User: What surface of the target does this binder cover? The target is a bacterial DUF6900 domain-containing protein, and the binder is a 94-residue minibinder.

Target: MTHPTLDHIAQTILGLETLDTRNSDRLDFHDLAVWNIKAALQAAFEAGQQASKKPRQTSQKRVAKPAE

Starting binder: SLRAKRRLGRRIDELEAAVRAGDPDRTIRRIEQVIQALEPFLEDVVMRVIHQLGQELLALSRRARAEDTPRGRALILRIGRSLAGMARRALAAQ

Predicted complex (target, then binder):
Amino acid sequence: MTHPTLDHIAQTILGLETLDTRNSDRLDFHDLAVWNIKAALQAAFEAGQQASKKPRQTSQKRVAKPAE
Amino acid sequence: SLRAKRRLGRRIDELEAAVRAGDPDRTIRRIEQVIQALEPFLEDVVMRVIHQLGQELLALSRRARAEDTPRGRALILRIGRSLAGMARRALAAQ
């Protein structure tokens, strides 16, 4: 099953067409710099945090960052 | 905005050109300019992460340049190619 956010991150930061298996060595095996891997994992983590903060309610607008 | 997208596209084009020319000093300058051109997009998580990585890679490129070795110069060009690719794919998704 595709995950649109993870696919987007893979396509932009890693340059991968898909995370699905394509039964093709060219499409399934990649040499990736560790900095690209780190950035992709960071983006996925932050995207997941953003999703968990979003209210499911119809409650609209609020300032995203509380005051200290 | 459309103006910010066009500016980023131009900076990416210039970075790609510096890499193709094999010019490490120009590549470092263009890396910095791409990082600056990413600033209007930082509400997007992917753009923010690319920007943060870009700053780290700029620092690495500068250290590699100071060592002034063939390996360091090749690393700078590889970094430039990597950043240009990420930024262009992310821009296309905007």

Reply: It covers two helical stretches of the target, one around T12 and I13 and the other from W35 to E46. The binder's third and fourth helices lie across them, mixing nonpolar contacts with hydrogen bonds and salt bridges. The structures here are models, and every effect on binding is a prediction drawn from them, not a measurement.

User: Taking this binder as the baseline, what does the mutation R48V do?

Reply: The binder's R48, in helix 3, forms a salt bridge with the target's E46. The variant is predicted to bind more weakly. Valine makes no lasting contact, probably because it has neither the reach nor the charge to pair with glutamate. R48 stays.

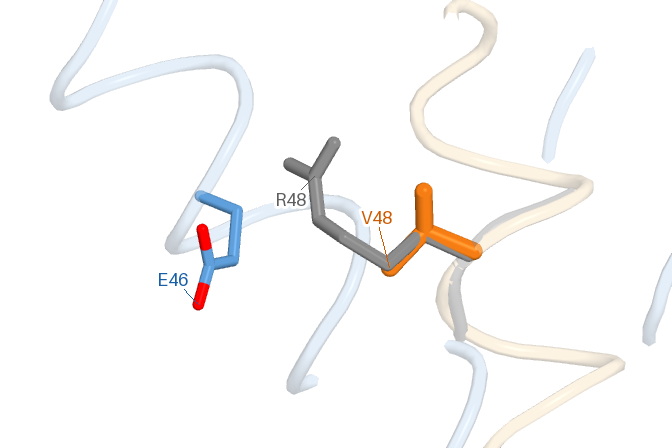
R48V beside the target's E46, with the old side chain gray, the new one orange and target residues blue. These views use one predicted model apiece and draw its polar contacts as dashes; some don't hold up in repeat predictions, and the text doesn't count them.

User: What about V45W with S82M?

Reply: V45 in helix 3 rests against the target's E46, and S82 in helix 4 hydrogen-bonds to the target's W35. Together the mutations are predicted to be very harmful, and both are dropped. The model cannot place this binder reliably, so its contacts are unknown. Added bulk or the lost hydroxyl could be responsible.

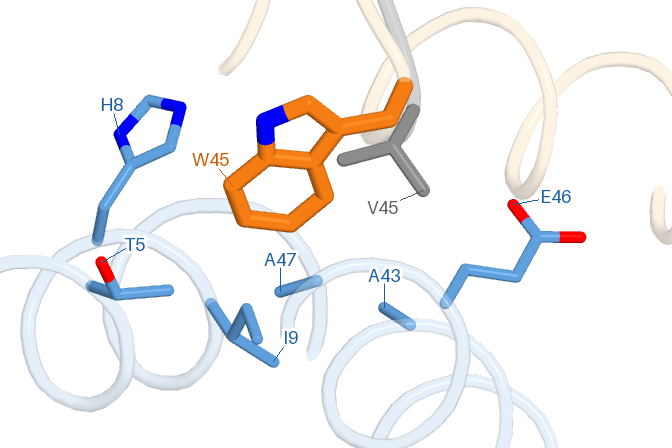
V45W with the target's T5, H8, I9, A43, E46 and A47.

User: And Q52K?

Reply: Q52, in helix 3, only grazes the target's E46. Predicted binding is essentially unchanged. Lysine just brushes the target's Q42 and forms no salt bridge, which suggests a peripheral position. The baseline keeps Q52.

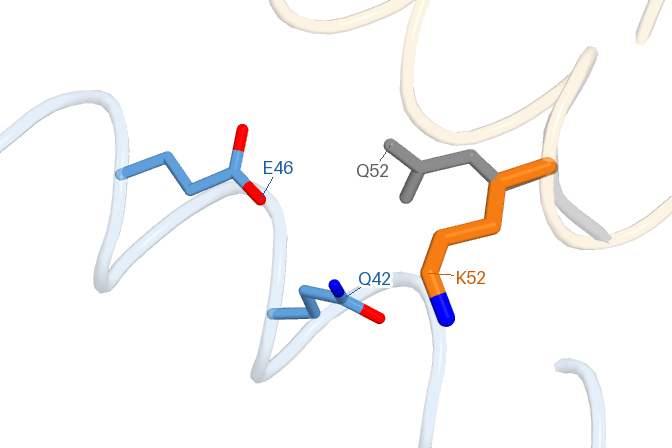
Q52K with the target's Q42 and E46.

User: How does V45I with L60M fare?

Reply: Both lie in helix 3, where V45 meets the target's E46 and L60 hardly reaches its W35. This variant is predicted to bind more tightly and becomes the baseline. I45 spreads over the target's A43, E46 and A47, while M60 settles against W35. Slightly longer nonpolar side chains probably cover more surface, though the pair does not show what each contributes.

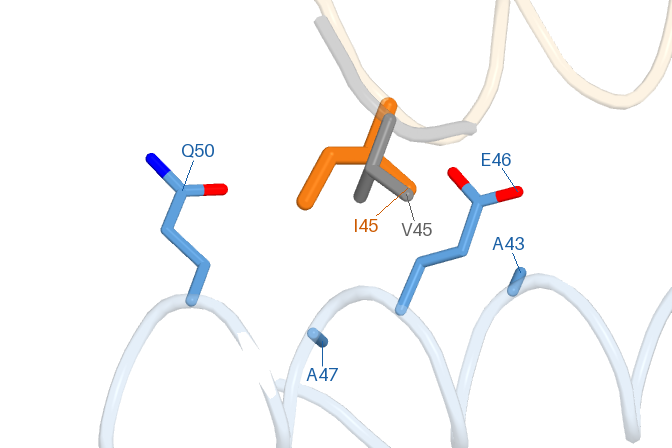
V45I with the target's A43, E46, A47 and Q50.

User: What happens with R3E and M60E?

Reply: R3, in helix 1, has no regular contact with the target, whereas M60 lies against its W35. The pair is predicted to be harmless but no help, and is set aside. Neither glutamate engages the target. The methionine's contact therefore seems dispensable, unless R3E offsets its loss.

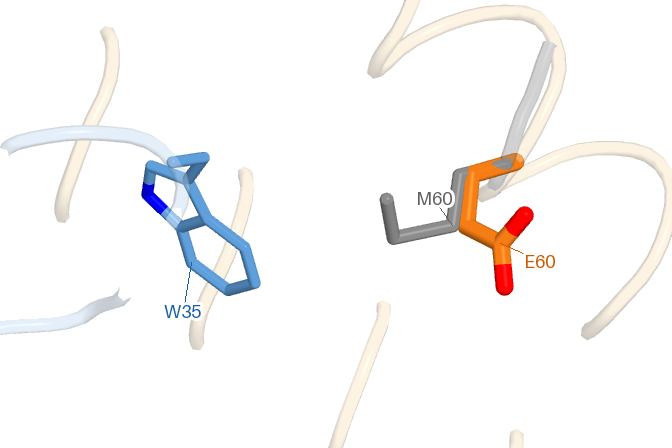
M60E beside the target's W35.

User: And I45L together with L75N?

Reply: I45 covers the target's A43, E46 and A47, and L75 in helix 4 touches its W35. Predicted binding stays about level, so the baseline stands. L45 keeps E46 and A47 but not A43, and N75 loses touch with the target. Leucine may be a fair substitute for isoleucine, and position 75 may matter little.

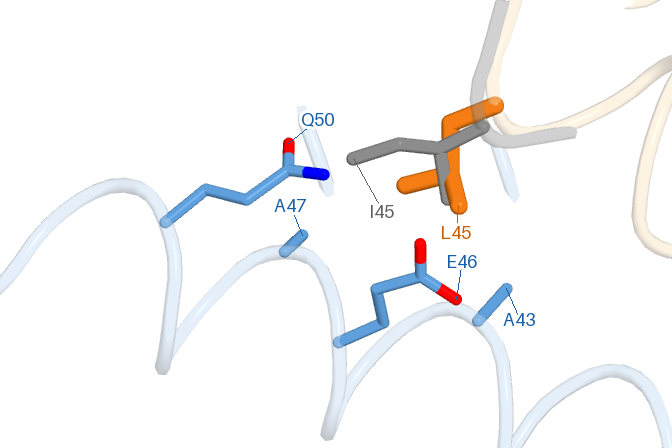
I45L with the target's A43, E46, A47 and Q50.

User: What about L75F and M86F?

Reply: These are both in helix 4, with L75 against the target's W35 and M86 against its I13. The variant is predicted to bind much more weakly and is discarded. No dependable arrangement of the complex emerges. Rigid rings may fit poorly where more flexible chains sat, but neither mutation can be blamed individually.

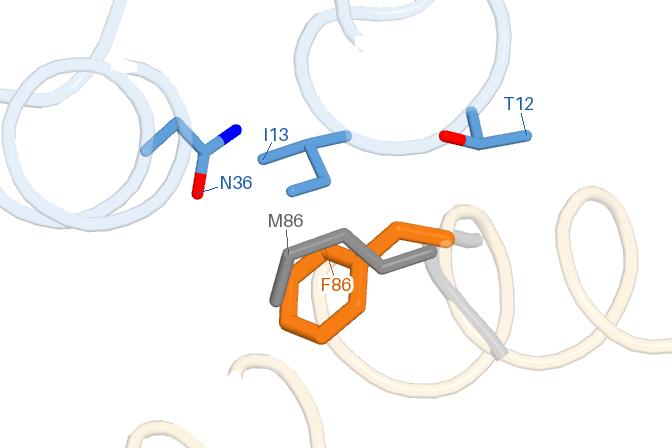
M86F with the target's T12, I13 and N36.

User: How about V46I with R89E?

Reply: V46 in helix 3 touches the target's I13. R89 in helix 4 hydrogen-bonds to the backbone of the target's Q11 and T12 and lies along T12 and G15. The combination is predicted to be very harmful, so neither is kept.

I46 reaches the target's H8 and I9 as well as I13, but E89 retains only a contact with T12. The binder's I45 also loses A43, and its I50 loses I13. The missing hydrogen bonds and a shifted fit could both contribute.

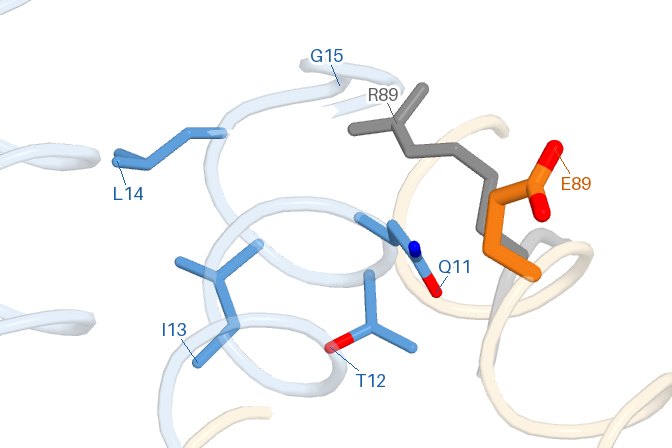
R89E with the target's Q11, T12, I13, L14 and G15.

User: What does S82E do?

Reply: In the current baseline, S82 hydrogen-bonds to the target's W35 and N36 and also rests against W35. The prediction shows no real change, and serine stays. E82 bonds only to N36. Elsewhere, the binder's E56 loses its salt bridge to the target's K38, and L75 leaves W35. The contacts do not explain why these losses cost so little.

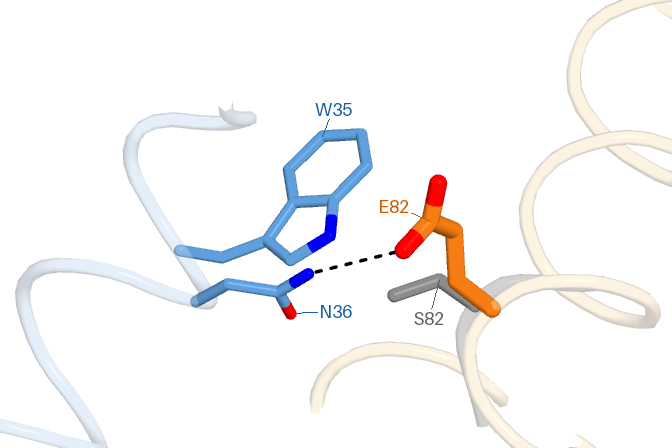
S82E with the target's W35 and N36.

User: And R89E by itself?

Reply: This replaces the arginine that bonds to the target's Q11 and T12 backbone and leans on T12 and G15. It is predicted to bind more weakly, so R89 stays. E89 again touches only T12. The binder's V46 gains H8 and T12 and its M86 gains T12, but E56 parts from K38, and L75 and I79 from W35.

Arginine can donate hydrogen bonds to backbone carbonyls and glutamate cannot, which likely explains the decline. The drop is greater with V46I included, so that mutation appears to add harm alongside E89.

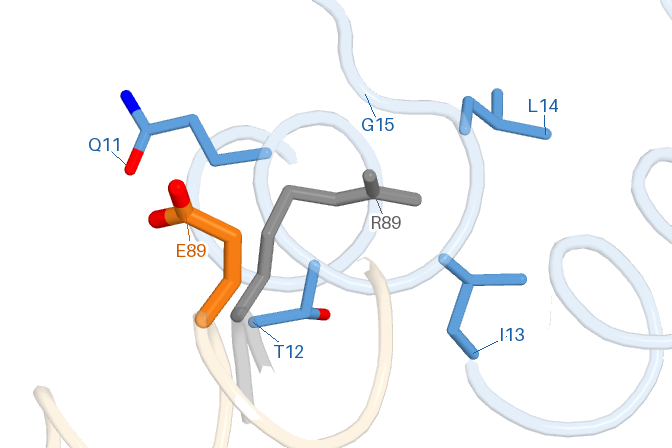
R89E as a single mutation, with the target's Q11 through G15.

User: What about S82N?

Reply: Here again the starting point is the serine bonded to the target's W35 and N36. The mutation is predicted to be helpful and joins the baseline. N82 bonds to both of those residues, although the binder's E56 loses K38 and its L75 loses W35. Asparagine may reach the same partners with better geometry, but the contacts alone do not account for the gain.

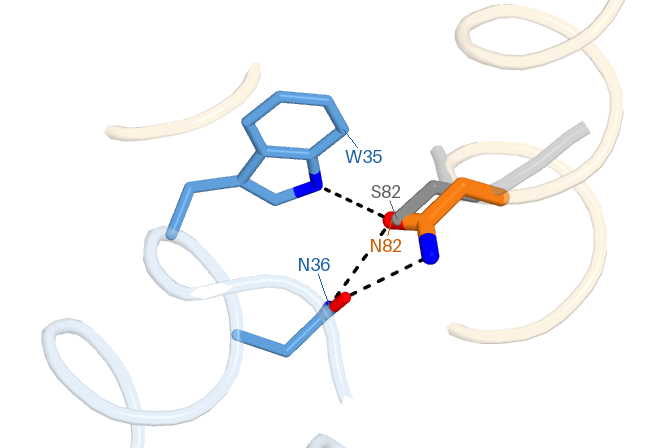
S82N with the target's W35 and N36.

User: How does A90V do?

Reply: A90, in helix 4, sits against the target's T12. Valine is predicted to bind about as tightly, and alanine is retained. V90 touches the same threonine and nothing new, so there seems to be room for a little extra bulk but no reward for it.

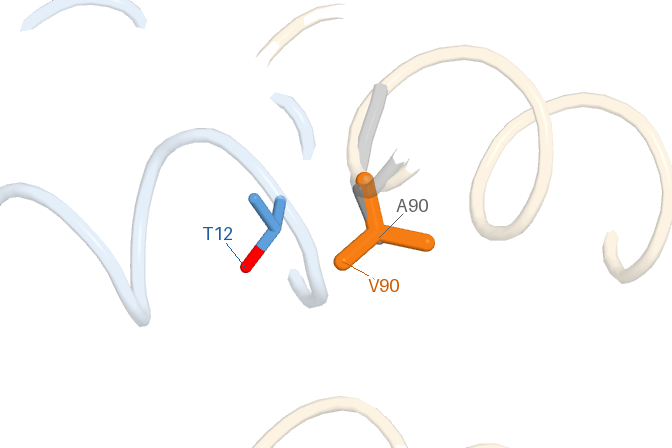
A90V beside the target's T12.

User: And N82D?

Reply: N82 hydrogen-bonds to the target's W35 and N36. This swap is predicted to be neutral, leaving asparagine in the baseline. D82 keeps both partners, and the binder's V46 picks up the target's T12. Since aspartate matches asparagine while the longer glutamate only matched serine, length and hydrogen-bond acceptance probably matter more here than charge.

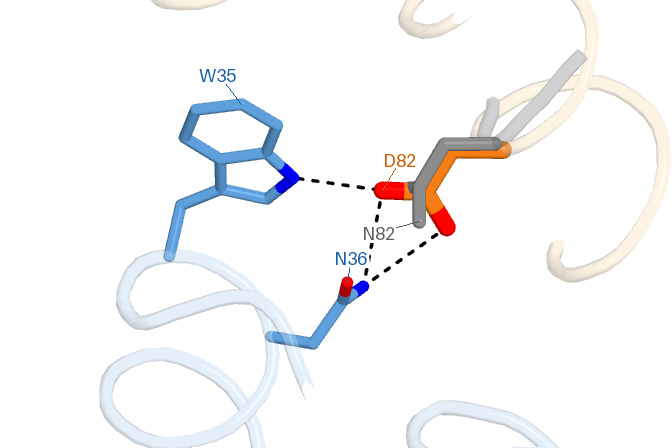
N82D with the target's W35 and N36.

User: What happens with I45Y and R48Y?

Reply: I45 now lies against the target's A43, E46, A47 and Q50, and R48 pairs with E46. The variant is predicted to bind more weakly and is not carried forward. Y45 keeps only A43 and E46, and Y48 has no stable contact, though the binder's V49 gains the target's I13. As with R48V, the salt bridge is gone. That could be enough, so the effect of Y45 remains uncertain.

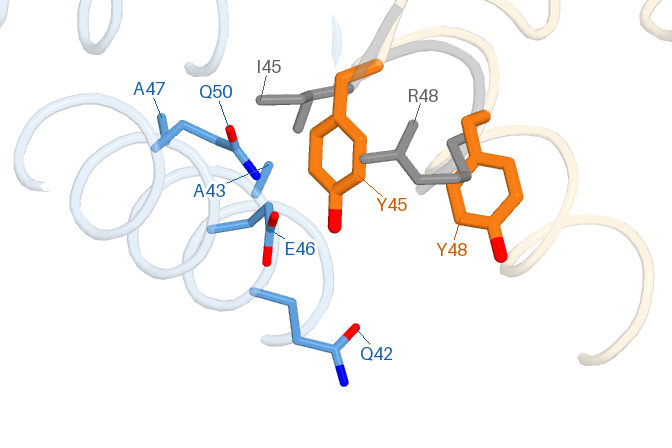
I45Y and R48Y with the target's Q42, A43, E46, A47 and Q50.

User: What about L53T?

Reply: L53, in helix 3, presses against the target's W35. Tighter binding is predicted, and T53 enters the baseline. Threonine still touches W35, and the binder's E56 regains its salt bridge with the target's K38. The smaller side chain may let the helix settle more comfortably around the tryptophan. The bridge may not be the cause, since S82N helps despite losing it.

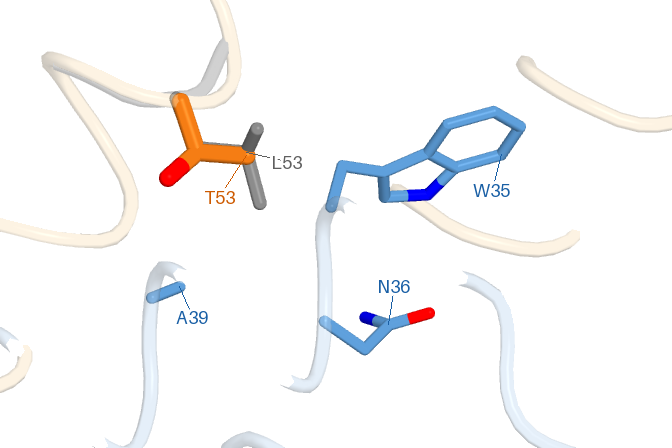
L53T with the target's W35, N36 and A39.

User: And E56F with L57K?

Reply: In helix 3, E56 pairs with the target's K38 and L57 rests on its W35. These mutations are predicted to be very harmful, and the baseline is unchanged. F56 and K57 both touch W35 and the binder's T53 gains A39, but the salt bridge disappears, N82 no longer rests against W35, and A90 leaves T12.

Other variants lose that bridge without harm, so crowding around the tryptophan or placing a positive charge near K38 may matter more. The two mutations' effects cannot be separated.

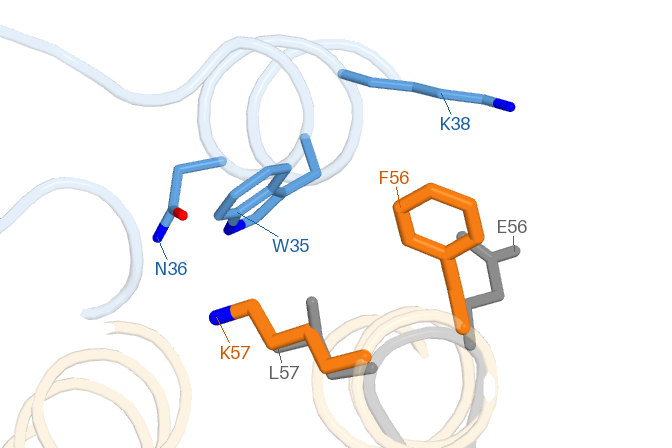
E56F and L57K with the target's W35, N36 and K38.

User: Which design comes out best overall?

Reply: The one carrying V45I, L53T, L60M and S82N. It is predicted to bind much more tightly than the starting binder, and its interface is modelled with confidence.

Final binder: SLRAKRRLGRRIDELEAAVRAGDPDRTIRRIEQVIQALEPFLEDIVMRVIHQTGQELLAMSRRARAEDTPRGRALILRIGRNLAGMARRALAAQ

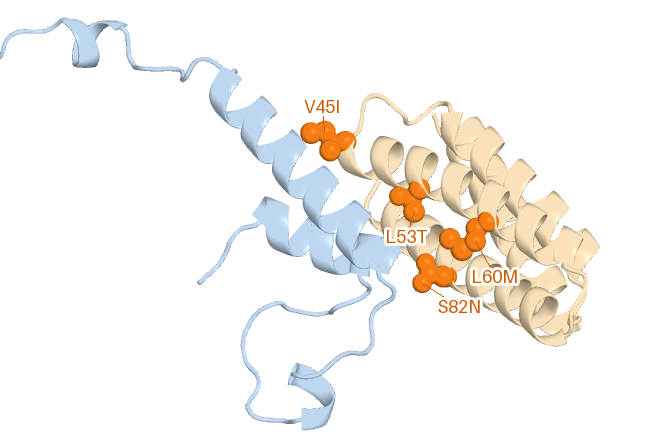
The final complex, with the target pale blue, the binder pale orange and the side chains that differ from the start as orange spheres.

User: So what does this target want from a binder?

Reply: The predictions favor a close fit around the target's W35, supplied by the binder's T53, L57, M60, I79 and N82. Threonine does better than leucine at 53, and position 82 suits asparagine or aspartate, which bond to both W35 and N36. Position 60 seems more forgiving.

They also favor arginine at binder positions 48 and 89, the first pairing with the target's E46 and the second bonding to its Q11 and T12 backbone. E56 adds a less essential bridge to K38.

The remaining surface is covered by aliphatic side chains and methionine. Isoleucine, or perhaps leucine, at 45 lies over the target's E46 and A47, and V49 covers A39, Q42 and A43. V46, I50 and M86 meet the target's I13, while alanine or valine at 90 meets T12.

The predictions argue against giving up either arginine, and for caution with aromatic rings at the interface. Every variant that adds one is predicted to bind more weakly, although each also carries a second mutation.